Replacements at the interface between an antibody Fv and a bacterial phosphatase

Target, a protein-tyrosine-phosphatase from Alphaproteobacteria: MPDDILVVCIANTCRSPMMDLLLQKALPQKNITSAGINANIDQPMNEYSAKLTAKLGIDCTGHKARQLTLQICQANQLIMVMEKCHIKDILSIDPTAKDKLVLVGKWQGDIEIMDPYGQNFEIYEKTFQLIKKAAFNWIKKLAIKS
Starting binder, an antibody Fv with its VH and VL chains: VH: QVQLQESGAEVMKPGASVKISCKATGYTIAKYFMEWMKQRPGGGLEYIGEIYLGFEEEYYNEKFKGKATFTADTSSNTAYMQLSSLTSEDSAVYYCARYRGAPDYWGQGTTLTVSS VL: DIELTQSPATLSVTPGDSVSLSCRASQSVENFFHWYQQKSHEPPRLLIKYVSTRESGIPSRFSGSGSGTDFTLSINSVETEDFGMYFCGQSYDEAYTFGGGTKLEIK

Modelled complex:
Amino acid sequence: MPDDILVVCIANTCRSPMMDLLLQKALPQKNITSAGINANIDQPMNEYSAKLTAKLGIDCTGHKARQLTLQICQANQLIMVMEKCHIKDILSIDPTAKDKLVLVGKWQGDIEIMDPYGQNFEIYEKTFQLIKKAAFNWIKKLAIKS
Amino acid sequence: QVQLQESGAEVMKPGASVKISCKATGYTIAKYFMEWMKQRPGGGLEYIGEIYLGFEEEYYNEKFKGKATFTADTSSNTAYMQLSSLTSEDSAVYYCARYRGAPDYWGQGTTLTVSS
Amino acid sequence: DIELTQSPATLSVTPGDSVSLSCRASQSVENFFHWYQQKSHEPPRLLIKYVSTRESGIPSRFSGSGSGTDFTLSINSVETEDFGMYFCGQSYDEAYTFGGGTKLEIK
Repeated sequence: MPDDILVVCIANTCRSPMMDLLLQKALPQKNITSAGINANIDQPMNEYSAKLTAKLGIDCTGHKARQLTLQICQANQLIMVMEKCHIKDILSIDPTAKDKLVLVGKWQGDIEIMDPYGQNFEIYEKTFQLIKKAAFNWIKKLAIKS
Repeated sequence: QVQLQESGAEVMKPGASVKISCKATGYTIAKYFMEWMKQRPGGGLEYIGEIYLGFEEEYYNEKFKGKATFTADTSSNTAYMQLSSLTSEDSAVYYCARYRGAPDYWGQGTTLTVSS
Repeated sequence: DIELTQSPATLSVTPGDSVSLSCRASQSVENFFHWYQQKSHEPPRLLIKYVSTRESGIPSRFSGSGSGTDFTLSINSVETEDFGMYFCGQSYDEAYTFGGGTKLEIK
């Protein structure tokens, strides 16, 4: 099973930091990071996303959004994406990444996790529950030795 | 050394409820999934479900929704499974197991007999 | 649910024989496939996880192979402590399932 895992969304502020930090909490021996296809570079985690994630005792204050690059793609053995359309965008950055791209929602029937940006806290809560369930399922698959 | 100690055998009447405990030593239950399995005499193993305290999440196999309920007490490092509305079909040995990539440490089993 | 079919139901062997146990899944489980041993009056014990990875403390005479839907447990030179029940199990689906078991008994 992979030891270097990348979680990707668009801005790297709302969705991918939630998944990233949940996986880091549960799998401290793995190298789990996140990046954005079109990142709000150096911005902290979205305040609603951070509030929800912090309820599990997770420190969200260290997150800074970063731009996805070819080098970041190549450094990771598994790349998790929120939506199917993100696959095309990532392949435009790293055409060789096809076989390591998976949906965050793979184990929930290949569901897509939509961008909550610009919406109210209730939508962020629903997004967080989907991501938490995804992390719950992924931990079971990723708990093979490093 | 990791060990899971389950509560003792139970003899129950139909319609009752029972709570089986699973005390862990040698590790912290909050850091791992705890899974529960059922085994009838001469039968194979059935997966009931699991609890992960790190996300405060549980999964129940559809066959056991409404039958089984998982809880845990981190201060005593003990997981629990409650079985409700018991019938003779619930007579079995019940196991707890720690999950680390697979169920790697199993409790000794709790025999439940439901007799009318 | 993903059905696991074990064969044969019983293997009667003499210590020193080499044996293979089969397990077939009703759909691909990728590599989320495991083998367990259960001796009389004991809980199951994990032998092999993820098709071929032996659990710590499991003798090297046990090996696993296969992929997707067809899996094999091999025991090279059976020892007297190996007699008992063997189960396969999958963790691919949320609803984990197990095979019906193969009994390994002395001839």

Residues are numbered sequentially along each chain, not by an antibody scheme. Every structure and every binding outcome here is computed from modelled complexes; nothing has been measured.

The starting Fv sits on a surface of the target that is both greasy and strongly positive. Leu22, Ala26, Leu56, Ala135, Phe136 and Ile139 of the target supply the greasy part, while Lys132, Lys133, Lys140 and Lys141 supply the charge. Trp107 and Ile144 lie toward VL. In VH, the CDR-H2 loop does most of the work: Tyr52, Phe55 and Tyr59 all touch target Phe136, and Glu50 and Glu57 form salt bridges with Lys140 and Lys132. The starting Fv is the first reference, and each mutant is compared with the reference of the moment.

1. Should I expect Y92W in VL to leave binding to the target intact, or change it?
Prediction: Change it, much for the worse; the reference stays. Tyr92 lies in CDR-L3, where it rests against target Trp107 and its backbone hydrogen-bonds to Lys141. In the mutant, Trp92 has no confidently modelled position, so neither contact can be relied on. Tryptophan is larger than tyrosine, and the likely reading is that this spot has no room for the extra bulk.

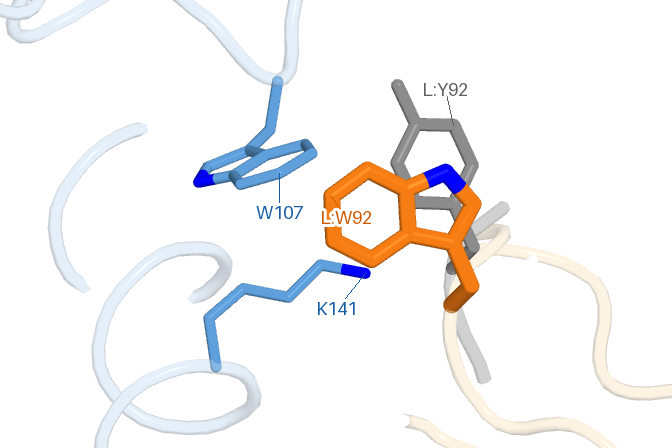
Close-up of Y92W in VL, with the old side chain in gray, the new one in orange, and target residues Trp107 and Lys141 in blue. In every panel, a dashed line is a polar contact in that particular model; the discussion ignores those that don't recur across predictions.

2. Relative to the reference, would F55I/E56W in VH be expected to raise or lower binding to the target?
Prediction: Neither; it would likely leave binding about unchanged, and the reference stays. Both residues are in CDR-H2. Phe55 touches Leu22, Lys132, Ala135, Phe136 and Ile139 of the target, and its backbone hydrogen-bonds to Lys132. Ile55 keeps the four greasy contacts but loses both links to Lys132. Glu56 touches only Leu56; Trp56 adds Lys25 and a backbone hydrogen bond to Lys132. Elsewhere, VH Glu58 gains a backbone hydrogen bond to Lys133, while VL Glu94 loses its salt bridge with that lysine. Gains and losses may offset, but this mutant cannot separate the two replacements.

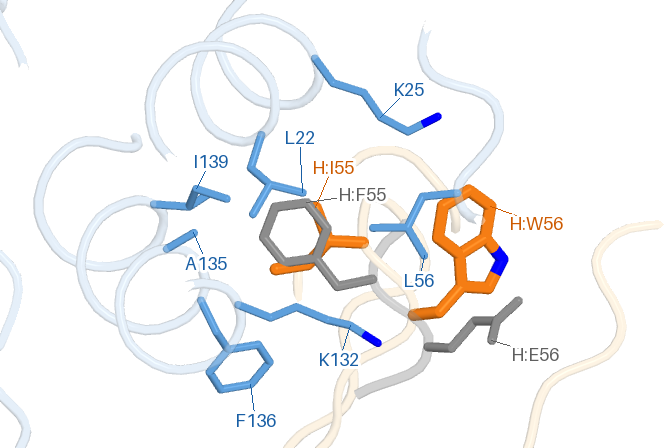
Close-up of F55I/E56W in VH, with target residues Leu22, Lys25, Leu56, Lys132, Ala135, Phe136 and Ile139.

3. Predict the outcome of G101I in VH together with S91A in VL on complex formation with the target.
Prediction: Complex formation is strongly disfavoured, and the reference stays. Gly101, in CDR-H3, only just reaches target Ala143 and Ile144. Ser91, in CDR-L3, hydrogen-bonds to Lys141 through its backbone. Neither new residue is placed with confidence. Isoleucine puts a bulky side chain where glycine has none, which makes it a reasonable suspect, but the pair does not prove it.

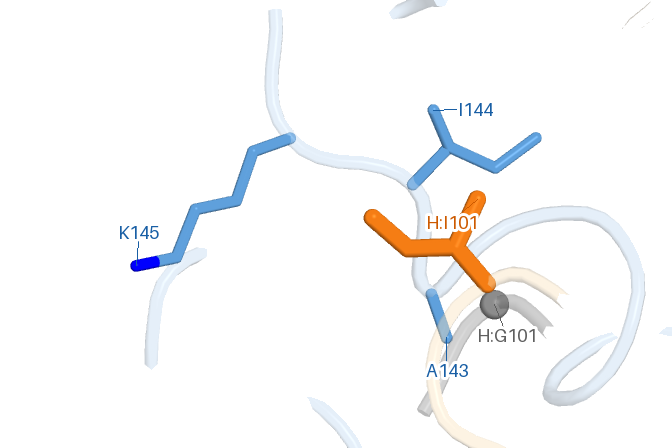
Close-up of G101I in VH, with target residues Ala143, Ile144 and Lys145.

4. Should I expect F55I in VH, on its own, to leave binding to the target intact, or change it?
Prediction: Change it, for the better; this mutant becomes the reference. Ile55 still covers Leu22, Ala135, Phe136 and Ile139 of the target. The backbone hydrogen bond to Lys132 passes from residue 55 to Glu56, and the backbone of Gly54 gains one to Lys25. The salt bridge from VL Glu94 to Lys133 is lost. A smaller greasy side chain appears to suit this patch well. Since the same replacement combined with E56W brings no gain, Trp56 probably cancels the benefit.

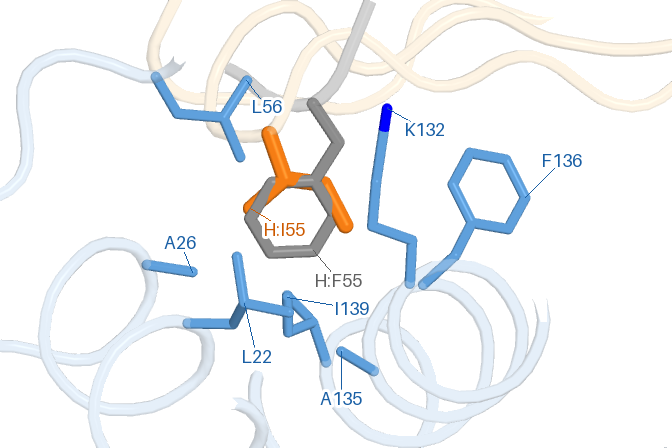
Close-up of F55I in VH, with target residues Leu22, Ala26, Leu56, Lys132, Ala135, Phe136 and Ile139.

5. Relative to the reference, would I55L in VH be expected to raise or lower binding to the target?
Prediction: Lower it, most likely; the reference keeps Ile55. Leu55 touches the same four greasy target residues. The backbone hydrogen bond to Lys132 returns to residue 55 from Glu56, and VL Glu94 regains its salt bridge with Lys133, but VH Tyr52 loses its contact with Ile139. The two side chains are equal in size and similarly greasy, so their different branching may matter; the contacts alone do not settle it.

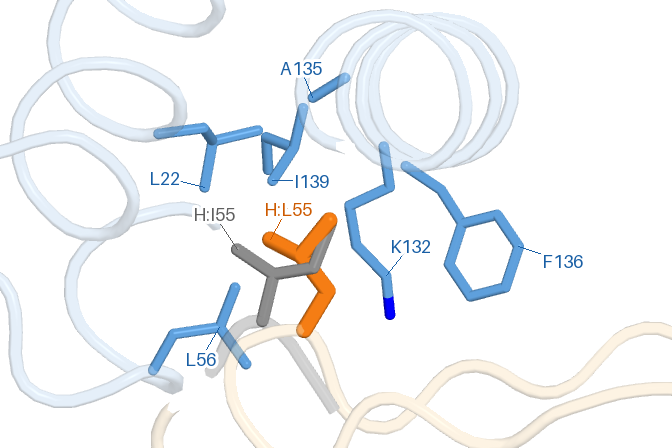
Close-up of I55L in VH, with target residues Leu22, Leu56, Lys132, Ala135, Phe136 and Ile139.

6. Predict the outcome of G101L in VH together with Y50F in VL on complex formation with the target.
Prediction: Complex formation is strongly disfavoured, and the reference stays. Gly101 makes only a slight contact with target Ile144, and Tyr50, in CDR-L2, rests on the same residue. Neither Leu101 nor Phe50 has a confidently modelled position. Y50F removes just a hydroxyl, whereas G101L adds a whole side chain, so crowding at 101 is again the likelier cause, though still not isolated.

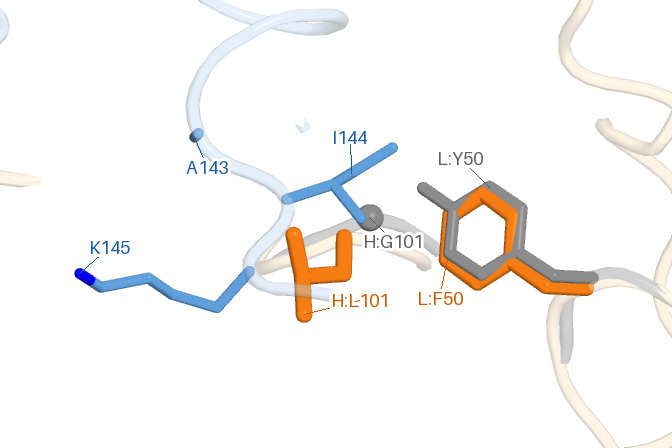
Close-up of G101L in VH and Y50F in VL, with target residues Ala143, Ile144 and Lys145.

7. Should I expect Y59W in VH to leave binding to the target intact, or change it?
Prediction: Change it, for the worse; the reference keeps Tyr59. This CDR-H2 residue touches target Phe136, and Trp59 touches it too. The listed contacts therefore do not explain the loss. The larger ring system may fit less comfortably, but that is only a guess.

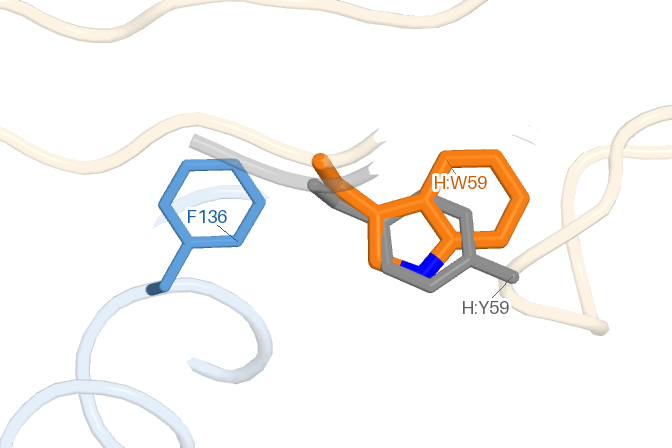
Close-up of Y59W in VH, with target residue Phe136.

8. Relative to the reference, would G54E in VH together with Y96N in VL be expected to raise or lower binding to the target?
Prediction: Raise it, most likely; this mutant becomes the reference. Gly54, in CDR-H2, offers only a backbone hydrogen bond to target Lys25. Glu54 instead lies against Lys25 and Ala26. In CDR-L3, Tyr96 touches and hydrogen-bonds to Lys140, while Asn96 makes only a slight contact there. VH Glu35 gains a salt bridge with Lys140. Adding negative charge beside a lysine is a plausible benefit, but the two replacements share the credit.

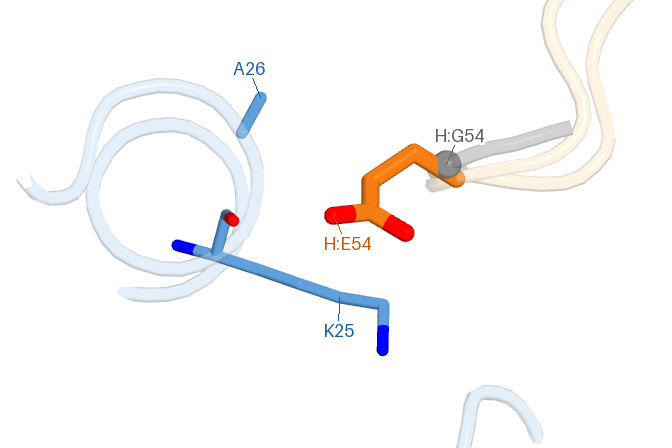
Close-up of G54E in VH, with target residues Lys25 and Ala26.

9. Predict the outcome of Y52V in VH on complex formation with the target.
Prediction: Complex formation is strongly disfavoured, and the reference keeps Tyr52. Tyr52 touches Ala26, Phe136 and Ile139 of the target; Val52 holds on to Phe136 alone. Three gains nearby do not rescue the mutant: a backbone hydrogen bond from Glu54 to Lys25, a contact from Ile55 to Ile139, and a salt bridge from Glu57 to Lys132. Valine is probably too small to cover this greasy patch.

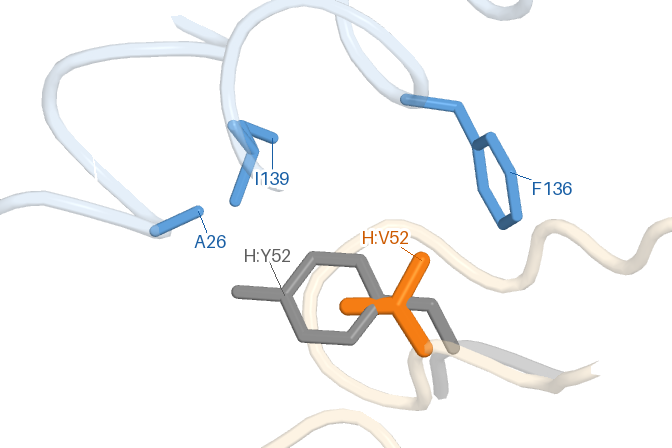
Close-up of Y52V in VH, with target residues Ala26, Phe136 and Ile139.

10. Should I expect Y52W/Y59W in VH to leave binding to the target intact, or change it?
Prediction: Change it, much for the worse; the reference keeps both tyrosines. Tyr52 touches Ala26, Phe136 and Ile139, and Tyr59 also touches Phe136. Neither tryptophan is placed with confidence. Two larger side chains converging on Phe136 may be too much bulk. Y59W alone already looks unfavourable against an earlier reference, but the share due to Y52W remains unknown.

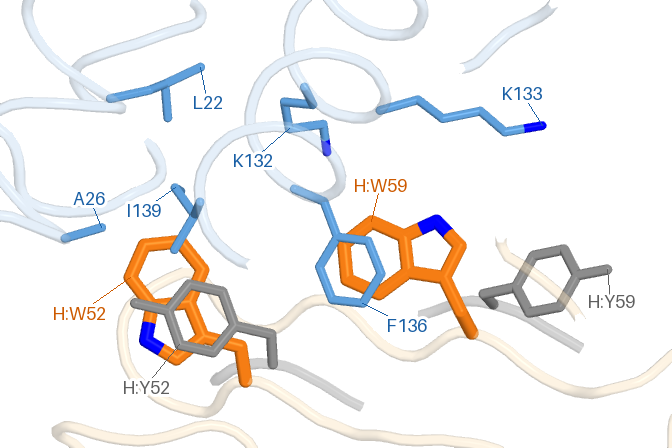
Close-up of Y52W/Y59W in VH, with target residues Leu22, Ala26, Lys132, Lys133, Phe136 and Ile139.

11. Relative to the reference, would E54L in VH be expected to raise or lower binding to the target?
Prediction: Neither; it would likely leave binding about unchanged, and the reference keeps Glu54. Leu54 touches Lys25 and Ala26 of the target, just as Glu54 does. Glu54 has no salt bridge in this reference, so losing its charge may cost little while the contact survives.

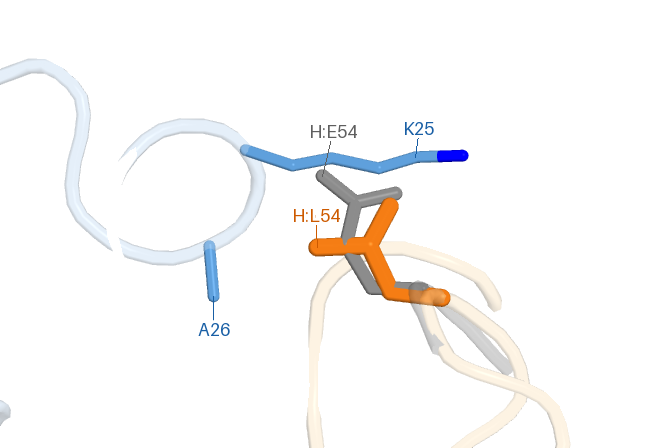
Close-up of E54L in VH, with target residues Lys25 and Ala26.

12. Predict the outcome of S91T in VL on complex formation with the target.
Prediction: Complex formation is left about as it was, and the reference keeps Ser91. The interaction here is a backbone hydrogen bond to target Lys141, and Thr91 retains it. Because the side chain does not make that bond, a small change to it can plausibly be tolerated.

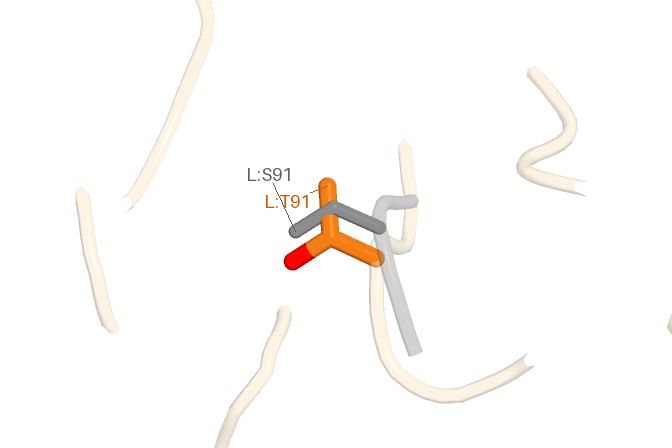
Close-up of S91T in VL, where no target residue is close enough to be drawn.

13. Should I expect Y52L/R100N in VH to leave binding to the target intact, or change it?
Prediction: Change it, for the better; this mutant becomes the reference. Leu52 gives up Ala26 but keeps Phe136 and Ile139 of the target. In CDR-H3, Arg100 touches only Lys145; Asn100 touches Ile144 and Lys145, and its side chain hydrogen-bonds to the backbone of Lys145. Elsewhere, Glu54 gains a salt bridge with Lys25, Ile55 a contact with Ile139, and VL Tyr50 a contact with Met1. Replacing a positive side chain beside a lysine with a neutral polar one is plausibly helpful, but the gain belongs to the pair.

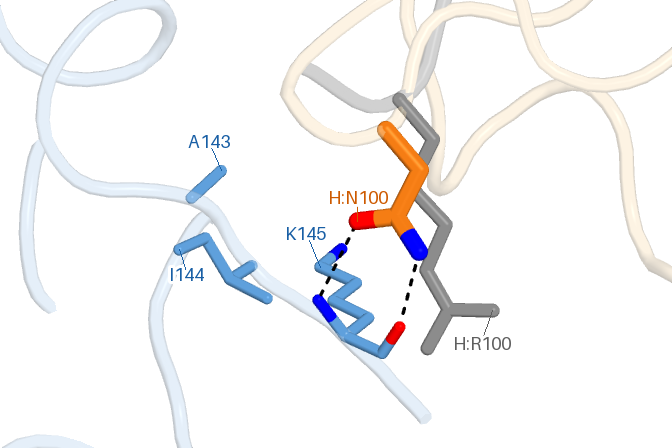
Close-up of R100N in VH, with target residues Ala143, Ile144 and Lys145.

14. Relative to the reference, would Y92I in VL be expected to raise or lower binding to the target?
Prediction: Neither; it would likely leave binding about unchanged, and the reference keeps Tyr92. Ile92 still touches target Trp107, and its backbone still hydrogen-bonds to Lys141. VL Tyr50 loses its contact with Met1, with no clear cost. A greasy side chain smaller than tryptophan seems sufficient here.

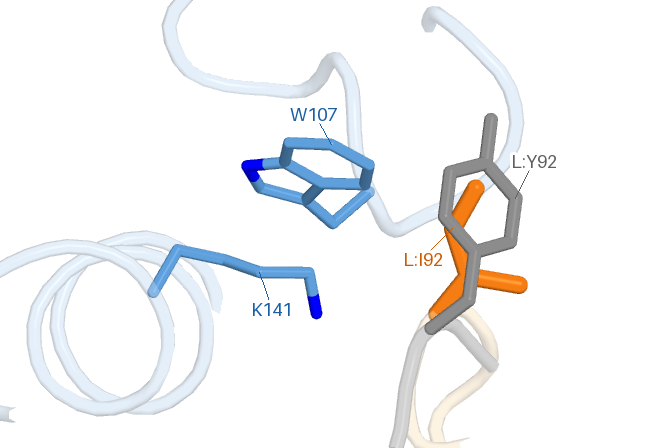
Close-up of Y92I in VL, with target residues Trp107 and Lys141.

The best design overall is the Y52L/R100N mutant, which also carries G54E and F55I in VH and Y96N in VL. It is predicted to bind far better than the starting Fv, through a confidently modelled interface.
Final binder, VH and VL: VH: QVQLQESGAEVMKPGASVKISCKATGYTIAKYFMEWMKQRPGGGLEYIGEILLEIEEEYYNEKFKGKATFTADTSSNTAYMQLSSLTSEDSAVYYCARYNGAPDYWGQGTTLTVSS VL: DIELTQSPATLSVTPGDSVSLSCRASQSVENFFHWYQQKSHEPPRLLIKYVSTRESGIPSRFSGSGSGTDFTLSINSVETEDFGMYFCGQSYDEANTFGGGTKLEIK

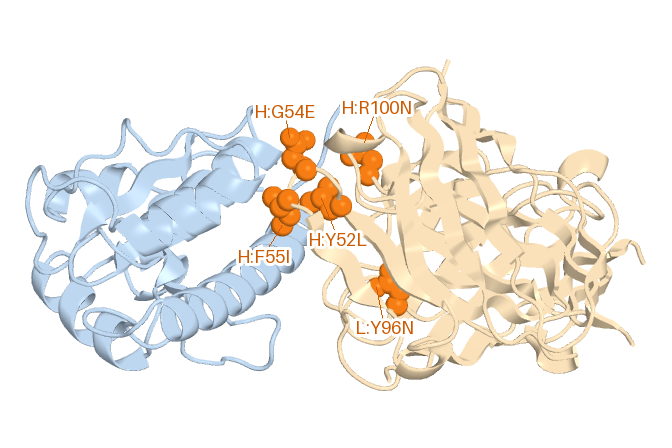
The whole final complex, with the target in pale blue, the binder in pale orange, and the side chains that differ from the start as orange spheres.

What does this target want from a binder? The predictions favour a greasy, closely fitted CDR-H2 over target Phe136 and Ile139. At VH 55, isoleucine is preferred to both phenylalanine and leucine. At VH 52, valine looks too small; tyrosine serves, and leucine does well, though it is tested only alongside R100N. Tyrosine is the better choice at VH 59, where tryptophan is expected to weaken binding.

Around that core, the lysines call for acidic partners. In the final model, VH Glu35 and Glu50 pair with Lys140, VH Glu54 with Lys25, and VL Glu94 with Lys133. None of these is proved essential: leucine replaces Glu54 at little predicted cost, and the other three are never replaced. At VH 100, near Lys145, a neutral polar asparagine looks preferable to arginine, with the doubt that it arrives with Y52L.

In VL, residue 92 should offer a modest side chain to Trp107, either tyrosine or isoleucine, and residue 91 mainly needs its backbone bond to Lys141. What to avoid is added bulk: tryptophan at VL 92 or VH 59, and probably any large side chain at VH 101, where isoleucine and leucine each appear only in pairs predicted to fail badly.